The binder in this design run covers a surface made of the target's N-terminal strand, the loop that follows it and one face of a neighbouring helix. The target is a bacterial UPF0033 domain-containing protein, and the binder is a nanobody of 124 residues.

Target sequence: MSEKIDARGLSCPQPVVLVKKAIDKLGKGEIEVWVDTVTSKENVSRLARKAGFQISVEEKEREFLLKLSRG

Starting nanobody: QVQLVESVGGLVQPGDSLRLSCAASGPWFSILGMAWFRQVPGKEREFVSHINRRGFTSYADSVEGRFTISRDSAKRTVYLQMNTLAPEDTAAYYCAAYPVDPIFINRPENYDSWGQGTLVTVSS

Here is the predicted structure of the unmutated complex.
């Protein structure tokens, strides 16, 4: 079961802060993260890679769905 | 903490539409994250949809494209428009709220205010 995070509408740095809390809480598994800026997409991706997650990014109309997984 | 009251659900046929509403009373409606969950007896509550305080919406895979969550801040009400209903959508539907959006929007334990639930039955 994927966990879902909605960080759209949050000001920098709140999307990264939220995802950091989520990663620390989860340990292993899958997380879907919605963000609405390129900066948040890049910063959340960087955070997730540093934490050992695999990442895919889907763009839809200036919003980004990041699918993070770590076994 | 807010009080939440769902509209009356109903008995419908497959393919029908139904709109649920959830009226919120109490402080700070404009800063709430709001969600719909559903539960079939003997199973855990299942995430259905979420609208954050900025108006962005999220859906469970099983309902995306068929259900739409929306909010009318003037009426302090959240809606769930359910289209193309199928027997597997039969459940008790609950609205839920939290003053600050939860980390994981799909986890019911992160919500501290709940409606009493309303039954939606889609005949087979």
């Amino acid at each position: 079961m994927s966990e879902k995070i909605d960080a759209r509408g949050l000001s920098c740095p709140q999307p990264v802060v939220l995802v950091k809390k989520a990663i620390d809480k989860l340990g292993k598994g899958e997380i879907e993260v919605w963000v609405d800026t390129v900066t948040s997409k890049e910063n959340v991706s960087r955070l997730a890679r540093k934490a050992g997650f695999q990442i895919s990014v889907e763009e839809k109309e200036r919003e980004f769905l990041l699918k993070l997984s770590r076994g | 903490q807010v009080q939440l009251v769902e509209s009356v659900g109903g008995l419908v046929q497959p393919g029908d539409s139904l709109r649920l509403s959830c009226a919120a009373s109490g402080p700070w409606f404009s800063i709430l994250g709001m969600a719909w969950f559903r539960q079939v007896p003997g199973k855990e509550r299942e995430f259905v949809s979420h609208i954050n305080r900025r108006g962005f919406t999220s859906y469970a895979d099983s309902v995306e494209g068929r259900f739409t969550i929306s909010r009318d801040s003037a009426k302090r009400t959240v809606y769930l428009q359910m289209n193309t209903l199928a027997p597997e959508d039969t459940a008790a539907y609950y609205c839920a709220a939290y003053p600050v959006d939860p980390i994981f929007i799909n986890r019911p334990e992160n919500y501290d205010s709940w409606g009493q639930g309303t039954l939606v039955t889609v005949s087979s």

All structures and binding outcomes here are computer predictions, not measurements. Residues are numbered sequentially along each chain, not by an antibody scheme.

At the start, the nanobody's CDR2 loop lies against target D6, R8 and G9, while CDR3 runs along the strand and reaches the helix. Each step makes substitutions in the nanobody and is compared with the working design, the best one so far.

Q: Is S58N likely to hurt the interaction with the target?

A: Yes, it is predicted to hurt. In CDR2, S58 hydrogen-bonds to target R8, whereas the longer asparagine bonds to target D6 and W34. Binder I105 also loses touch with D6. The new bonds apparently do not repay these losses.

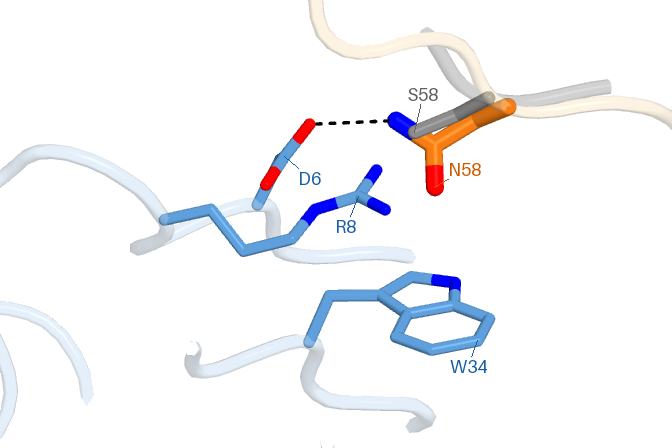
S58N near target D6, R8 and W34, with the old side chain in gray, the new one in orange and target residues in blue. Dashes in these pictures mark polar contacts in a single prediction; the text goes by what most predictions agree on, which may be fewer bonds.

Q: Does S58D+N106S tend to improve or spoil binding?

A: It spoils predicted binding badly. D58 gives up target R8 for a salt bridge with K4 and contact with W34. In CDR3, N106 hydrogen-bonds to target E3 and the backbone of S2 and K4, but the shorter serine misses S2. Either substitution could be responsible, and a new salt bridge does not rescue the pair.

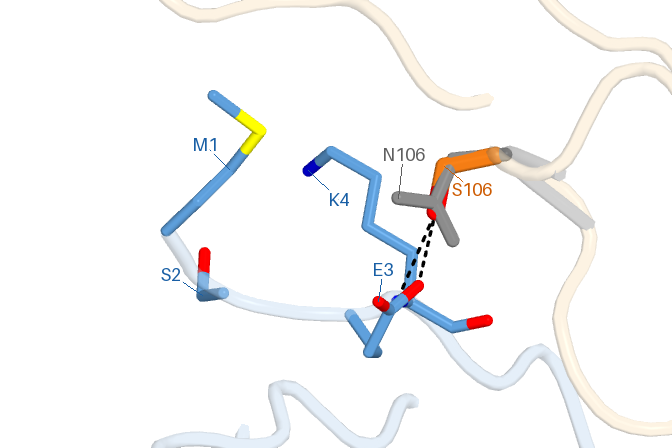
N106S beside target S2, E3 and K4.

Q: Does the N106R variant bind more tightly or more loosely than the working design?

A: Far more loosely, the model predicts. Arginine keeps the bond to the target's S2 backbone but loses those to E3 and the K4 backbone. Binder S58 also lets go of target R8. A long, positive side chain seems a poor substitute for a compact amide along this strand.

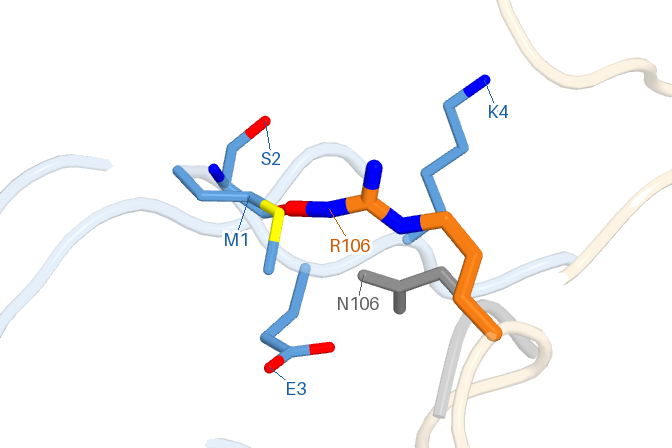
N106R beside target S2, E3 and K4.

Q: Would the nanobody bind better or worse after F104Q?

A: Much worse, by prediction. The ring of F104 in CDR3 rests against target E3, I5 and A22, spanning strand and helix. With glutamine, the model cannot place the nanobody reliably, which suggests this spot needs a large nonpolar group.

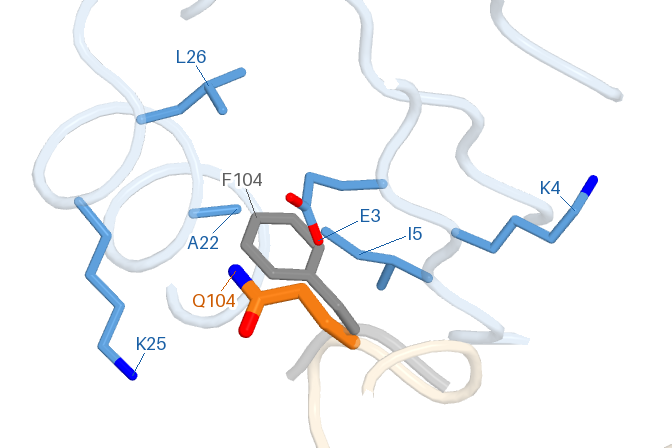
F104Q among target E3, I5, A22 and K25.

Q: Does N106K damage the interface?

A: Yes, binding is expected to suffer. Like arginine, lysine retains the target's S2 backbone bond while losing those to E3 and the K4 backbone. Neither positive residue forms a salt bridge with E3, so a nearby opposite charge is no guarantee of a partner.

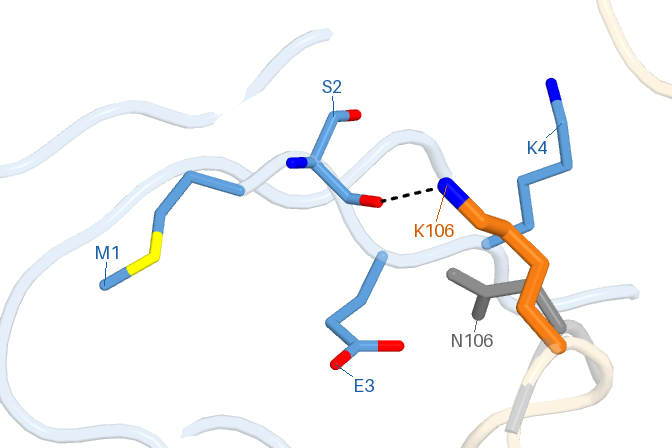
N106K beside target S2, E3 and K4.

Q: What happens to binding with I103V+I105Q?

A: Predicted binding falls sharply. In CDR3, I103 leans on target L18, K21 and A22 in the helix. I105 lies against target K4 and D6 and hydrogen-bonds to K4, backbone to backbone. The variant has no dependable modelled position. Lost nonpolar contact is a plausible cause, though the blame cannot be divided.

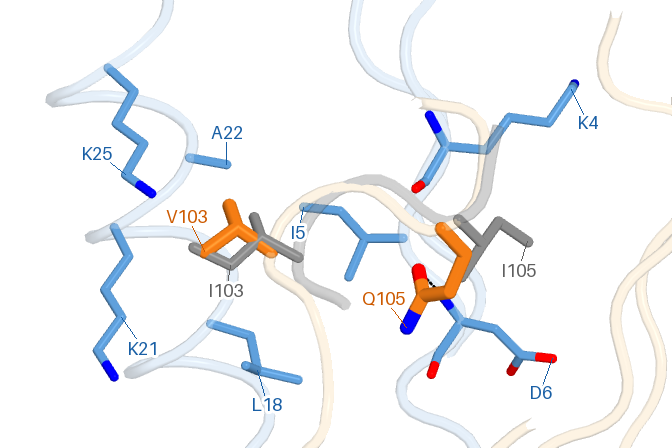
I103V+I105Q with target K4, D6, L18, K21 and A22.

Q: Is S58I+I105L likely to hurt the interaction?

A: Yes, the prediction worsens. I58 touches target K4, D6 and W34 but cannot hydrogen-bond to R8. L105 keeps the backbone bond, while its side chain moves from target K4 to I5. Binder N52 also loses its bonds to target D6 and R8, so a disturbed CDR2 network may be the cost.

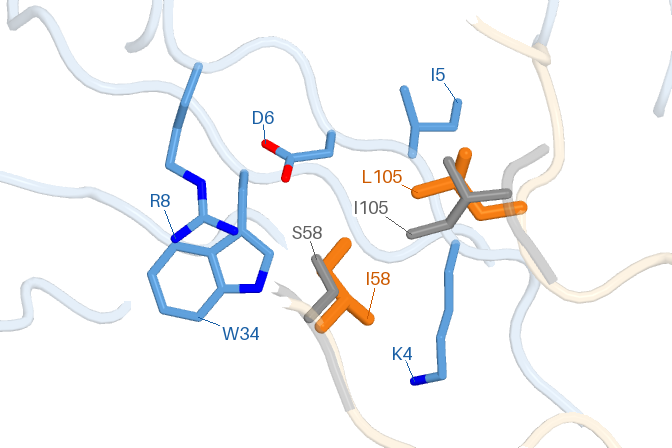
S58I+I105L with target K4, I5, D6, R8 and W34.

Q: Does N110D tend to improve or spoil binding?

A: It improves predicted binding. N110 in CDR3 has no lasting target contact, but aspartate forms a salt bridge with K25 on the target helix. Binder F104 now touches K25 too, and binder D61 no longer sits near the like-charged target E32. N106 loses its bond to target E3, which thus appears dispensable. The salt bridge is the likeliest source of the gain, and N110D joins the working design.

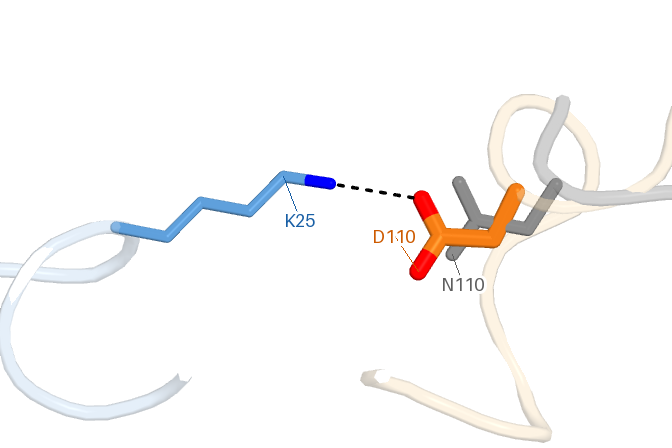
N110D beside target K25.

Q: Does the V100S+R107E variant bind more tightly or more loosely?

A: More tightly, according to the model. Position 100 in CDR3 makes no consistent target contact before or after. R107 forms a salt bridge with target E3 but sits near the positive K25. Glutamate removes that repulsion, yet puts a negative charge beside E3. The contacts do not clearly explain the gain, and neither substitution is tested alone. Both are carried forward.

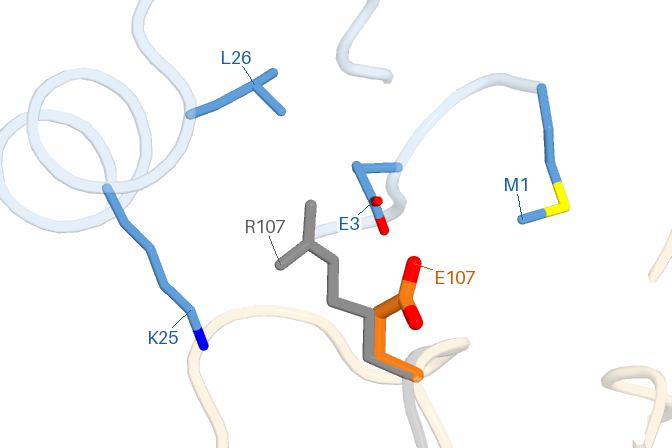
R107E near target E3 and K25.

Q: Would binding be better or worse after N52Y+S58G?

A: Far worse, in the prediction. N52 in CDR2 hydrogen-bonds to target D6 and the R8 backbone, whereas tyrosine only grazes D6, R8 and L10. Glycine at 58 has no side chain to offer R8. Binder H50 gains a bond to D6, apparently too little to compensate.

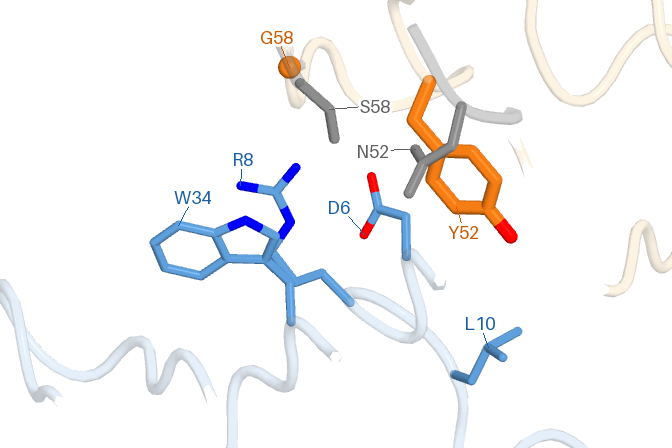
N52Y+S58G near target D6, R8, L10 and W34.

Q: Does I103P damage the interface?

A: Yes, modelled binding suffers. By now I103 rests only on target A22. Proline keeps that contact and adds target K25, so lost contacts are not the explanation. Its rigid ring may strain CDR3.

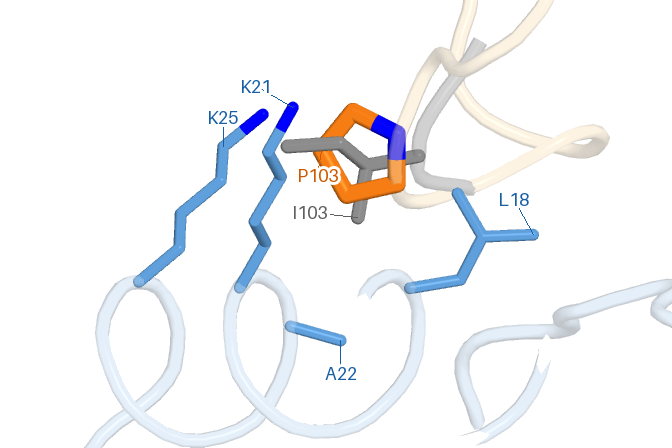
I103P near target A22 and K25.

Q: What happens to binding with N52H?

A: Predicted binding decreases. Histidine merely brushes target D6, and the hydrogen bonds to D6 and the R8 backbone disappear. Binder F56 also slips off target E63, and F104 off K25. Being polar is apparently not enough here, and the amide's size and geometry probably matter.

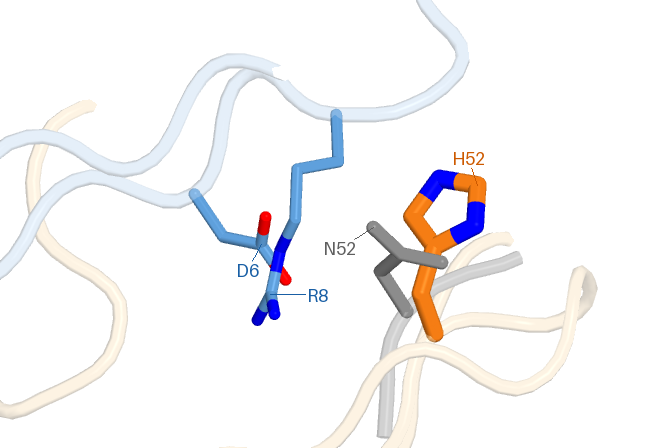
N52H beside target D6 and R8.

Q: Is G33A likely to hurt the interaction?

A: No, it is predicted to help. Neither glycine nor alanine at this CDR1 position keeps any contact with the target, so the effect is presumably indirect. Alanine may stiffen the backbone or support the neighbouring loops. G33A enters the working design.

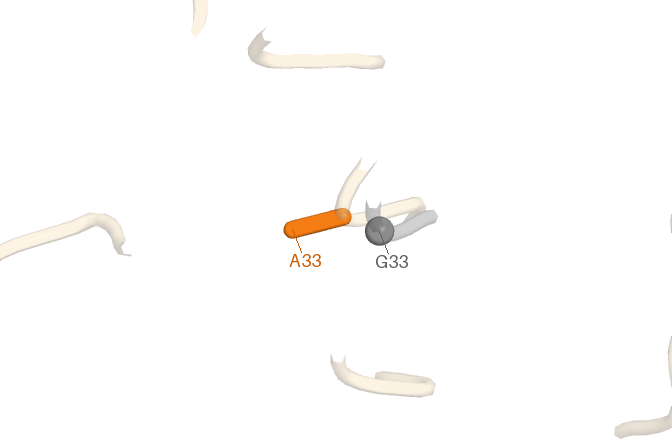
G33A, with no target residue close enough to be drawn.

Q: Does F104P+D110Y tend to improve or spoil binding?

A: It spoils computed binding severely. Proline gives up the ring's contacts with target E3, I5, A22 and K25 and scarcely reaches K4. Tyrosine swaps the K25 salt bridge for a glancing touch, and binder I103 leaves target A22. The hold on the helix is nearly gone, probably through both substitutions.

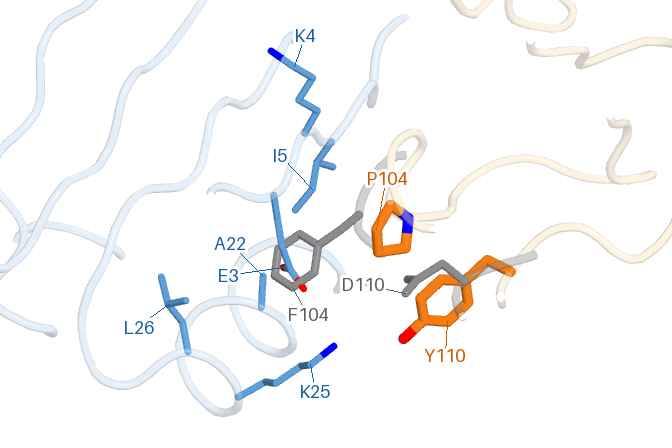
F104P+D110Y among target E3, K4, I5, A22 and K25.

Q: Does the F56L variant bind more tightly or more loosely?

A: More loosely, the model suggests. F56 in CDR2 lies against target R8 and E63, while leucine reaches only R8. A broad, flat ring probably covers these long side chains better.

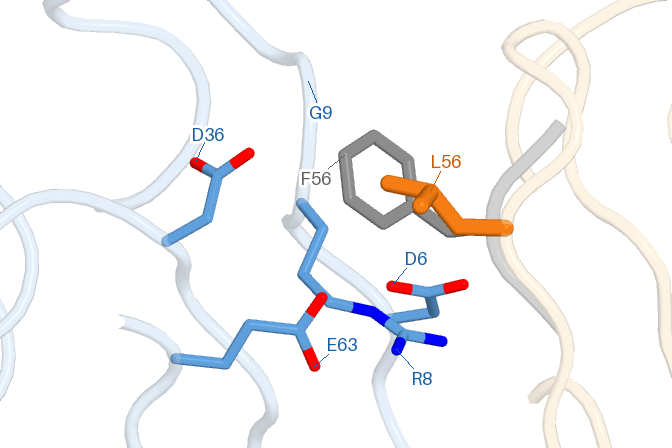
F56L near target R8 and E63.

Q: Would the nanobody bind better or worse after N52P?

A: Much worse, by prediction. Proline lacks the amide that bonds to target D6 and the R8 backbone, and it may also distort CDR2. The model finds no convincing placement for the variant.

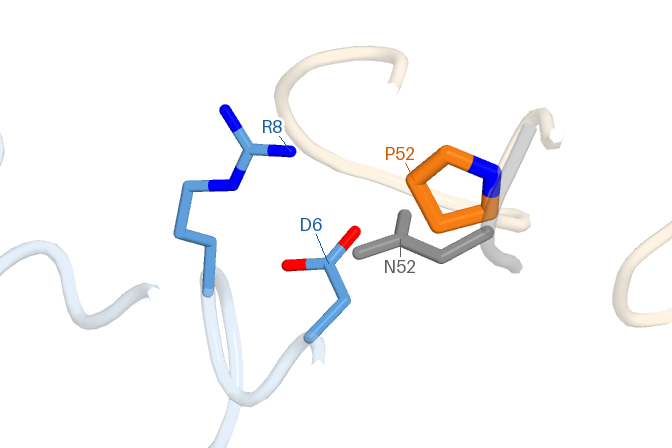
N52P near target D6 and R8, with the variant laid onto the earlier design's pose.

The best design overall carries G33A+V100S+R107E+N110D. It is predicted to bind far better than the starting nanobody, and its interface is modelled with confidence.

Final nanobody: QVQLVESVGGLVQPGDSLRLSCAASGPWFSILAMAWFRQVPGKEREFVSHINRRGFTSYADSVEGRFTISRDSAKRTVYLQMNTLAPEDTAAYYCAAYPSDPIFINEPEDYDSWGQGTLVTVSS

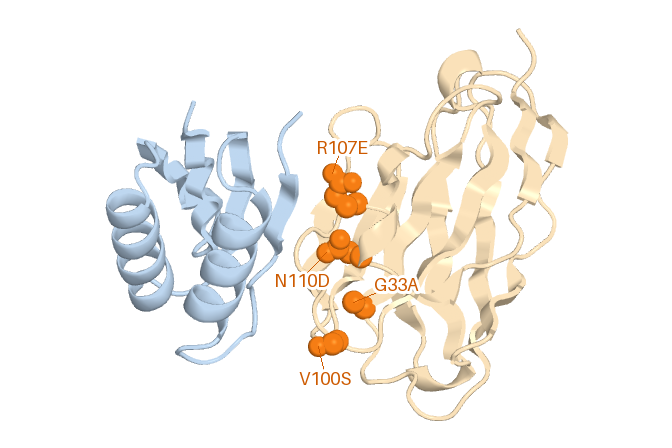
The final complex, with the target in pale blue, the binder in pale orange and side chains that differ from the start as orange spheres.

So what does this target want from a binder? Around target D6 and R8, the predictions favor compact hydrogen-bonding side chains at binder positions 52 and 58, namely asparagine and serine, with an aromatic ring at 56. Along the target strand, they favor the backbone pairing of I105 and an asparagine at 106. Toward the helix, they favor nonpolar I103 and F104, plus an aspartate at 110 to meet target K25. Alanine at 33 and the pairing of S100 with E107 are also preferred, for less certain reasons.

The predictions argue against rings at 52, long positive side chains at 106, a polar replacement for F104 and proline at 103. They also discourage trading the bond between binder S58 and target R8 for new contacts nearby.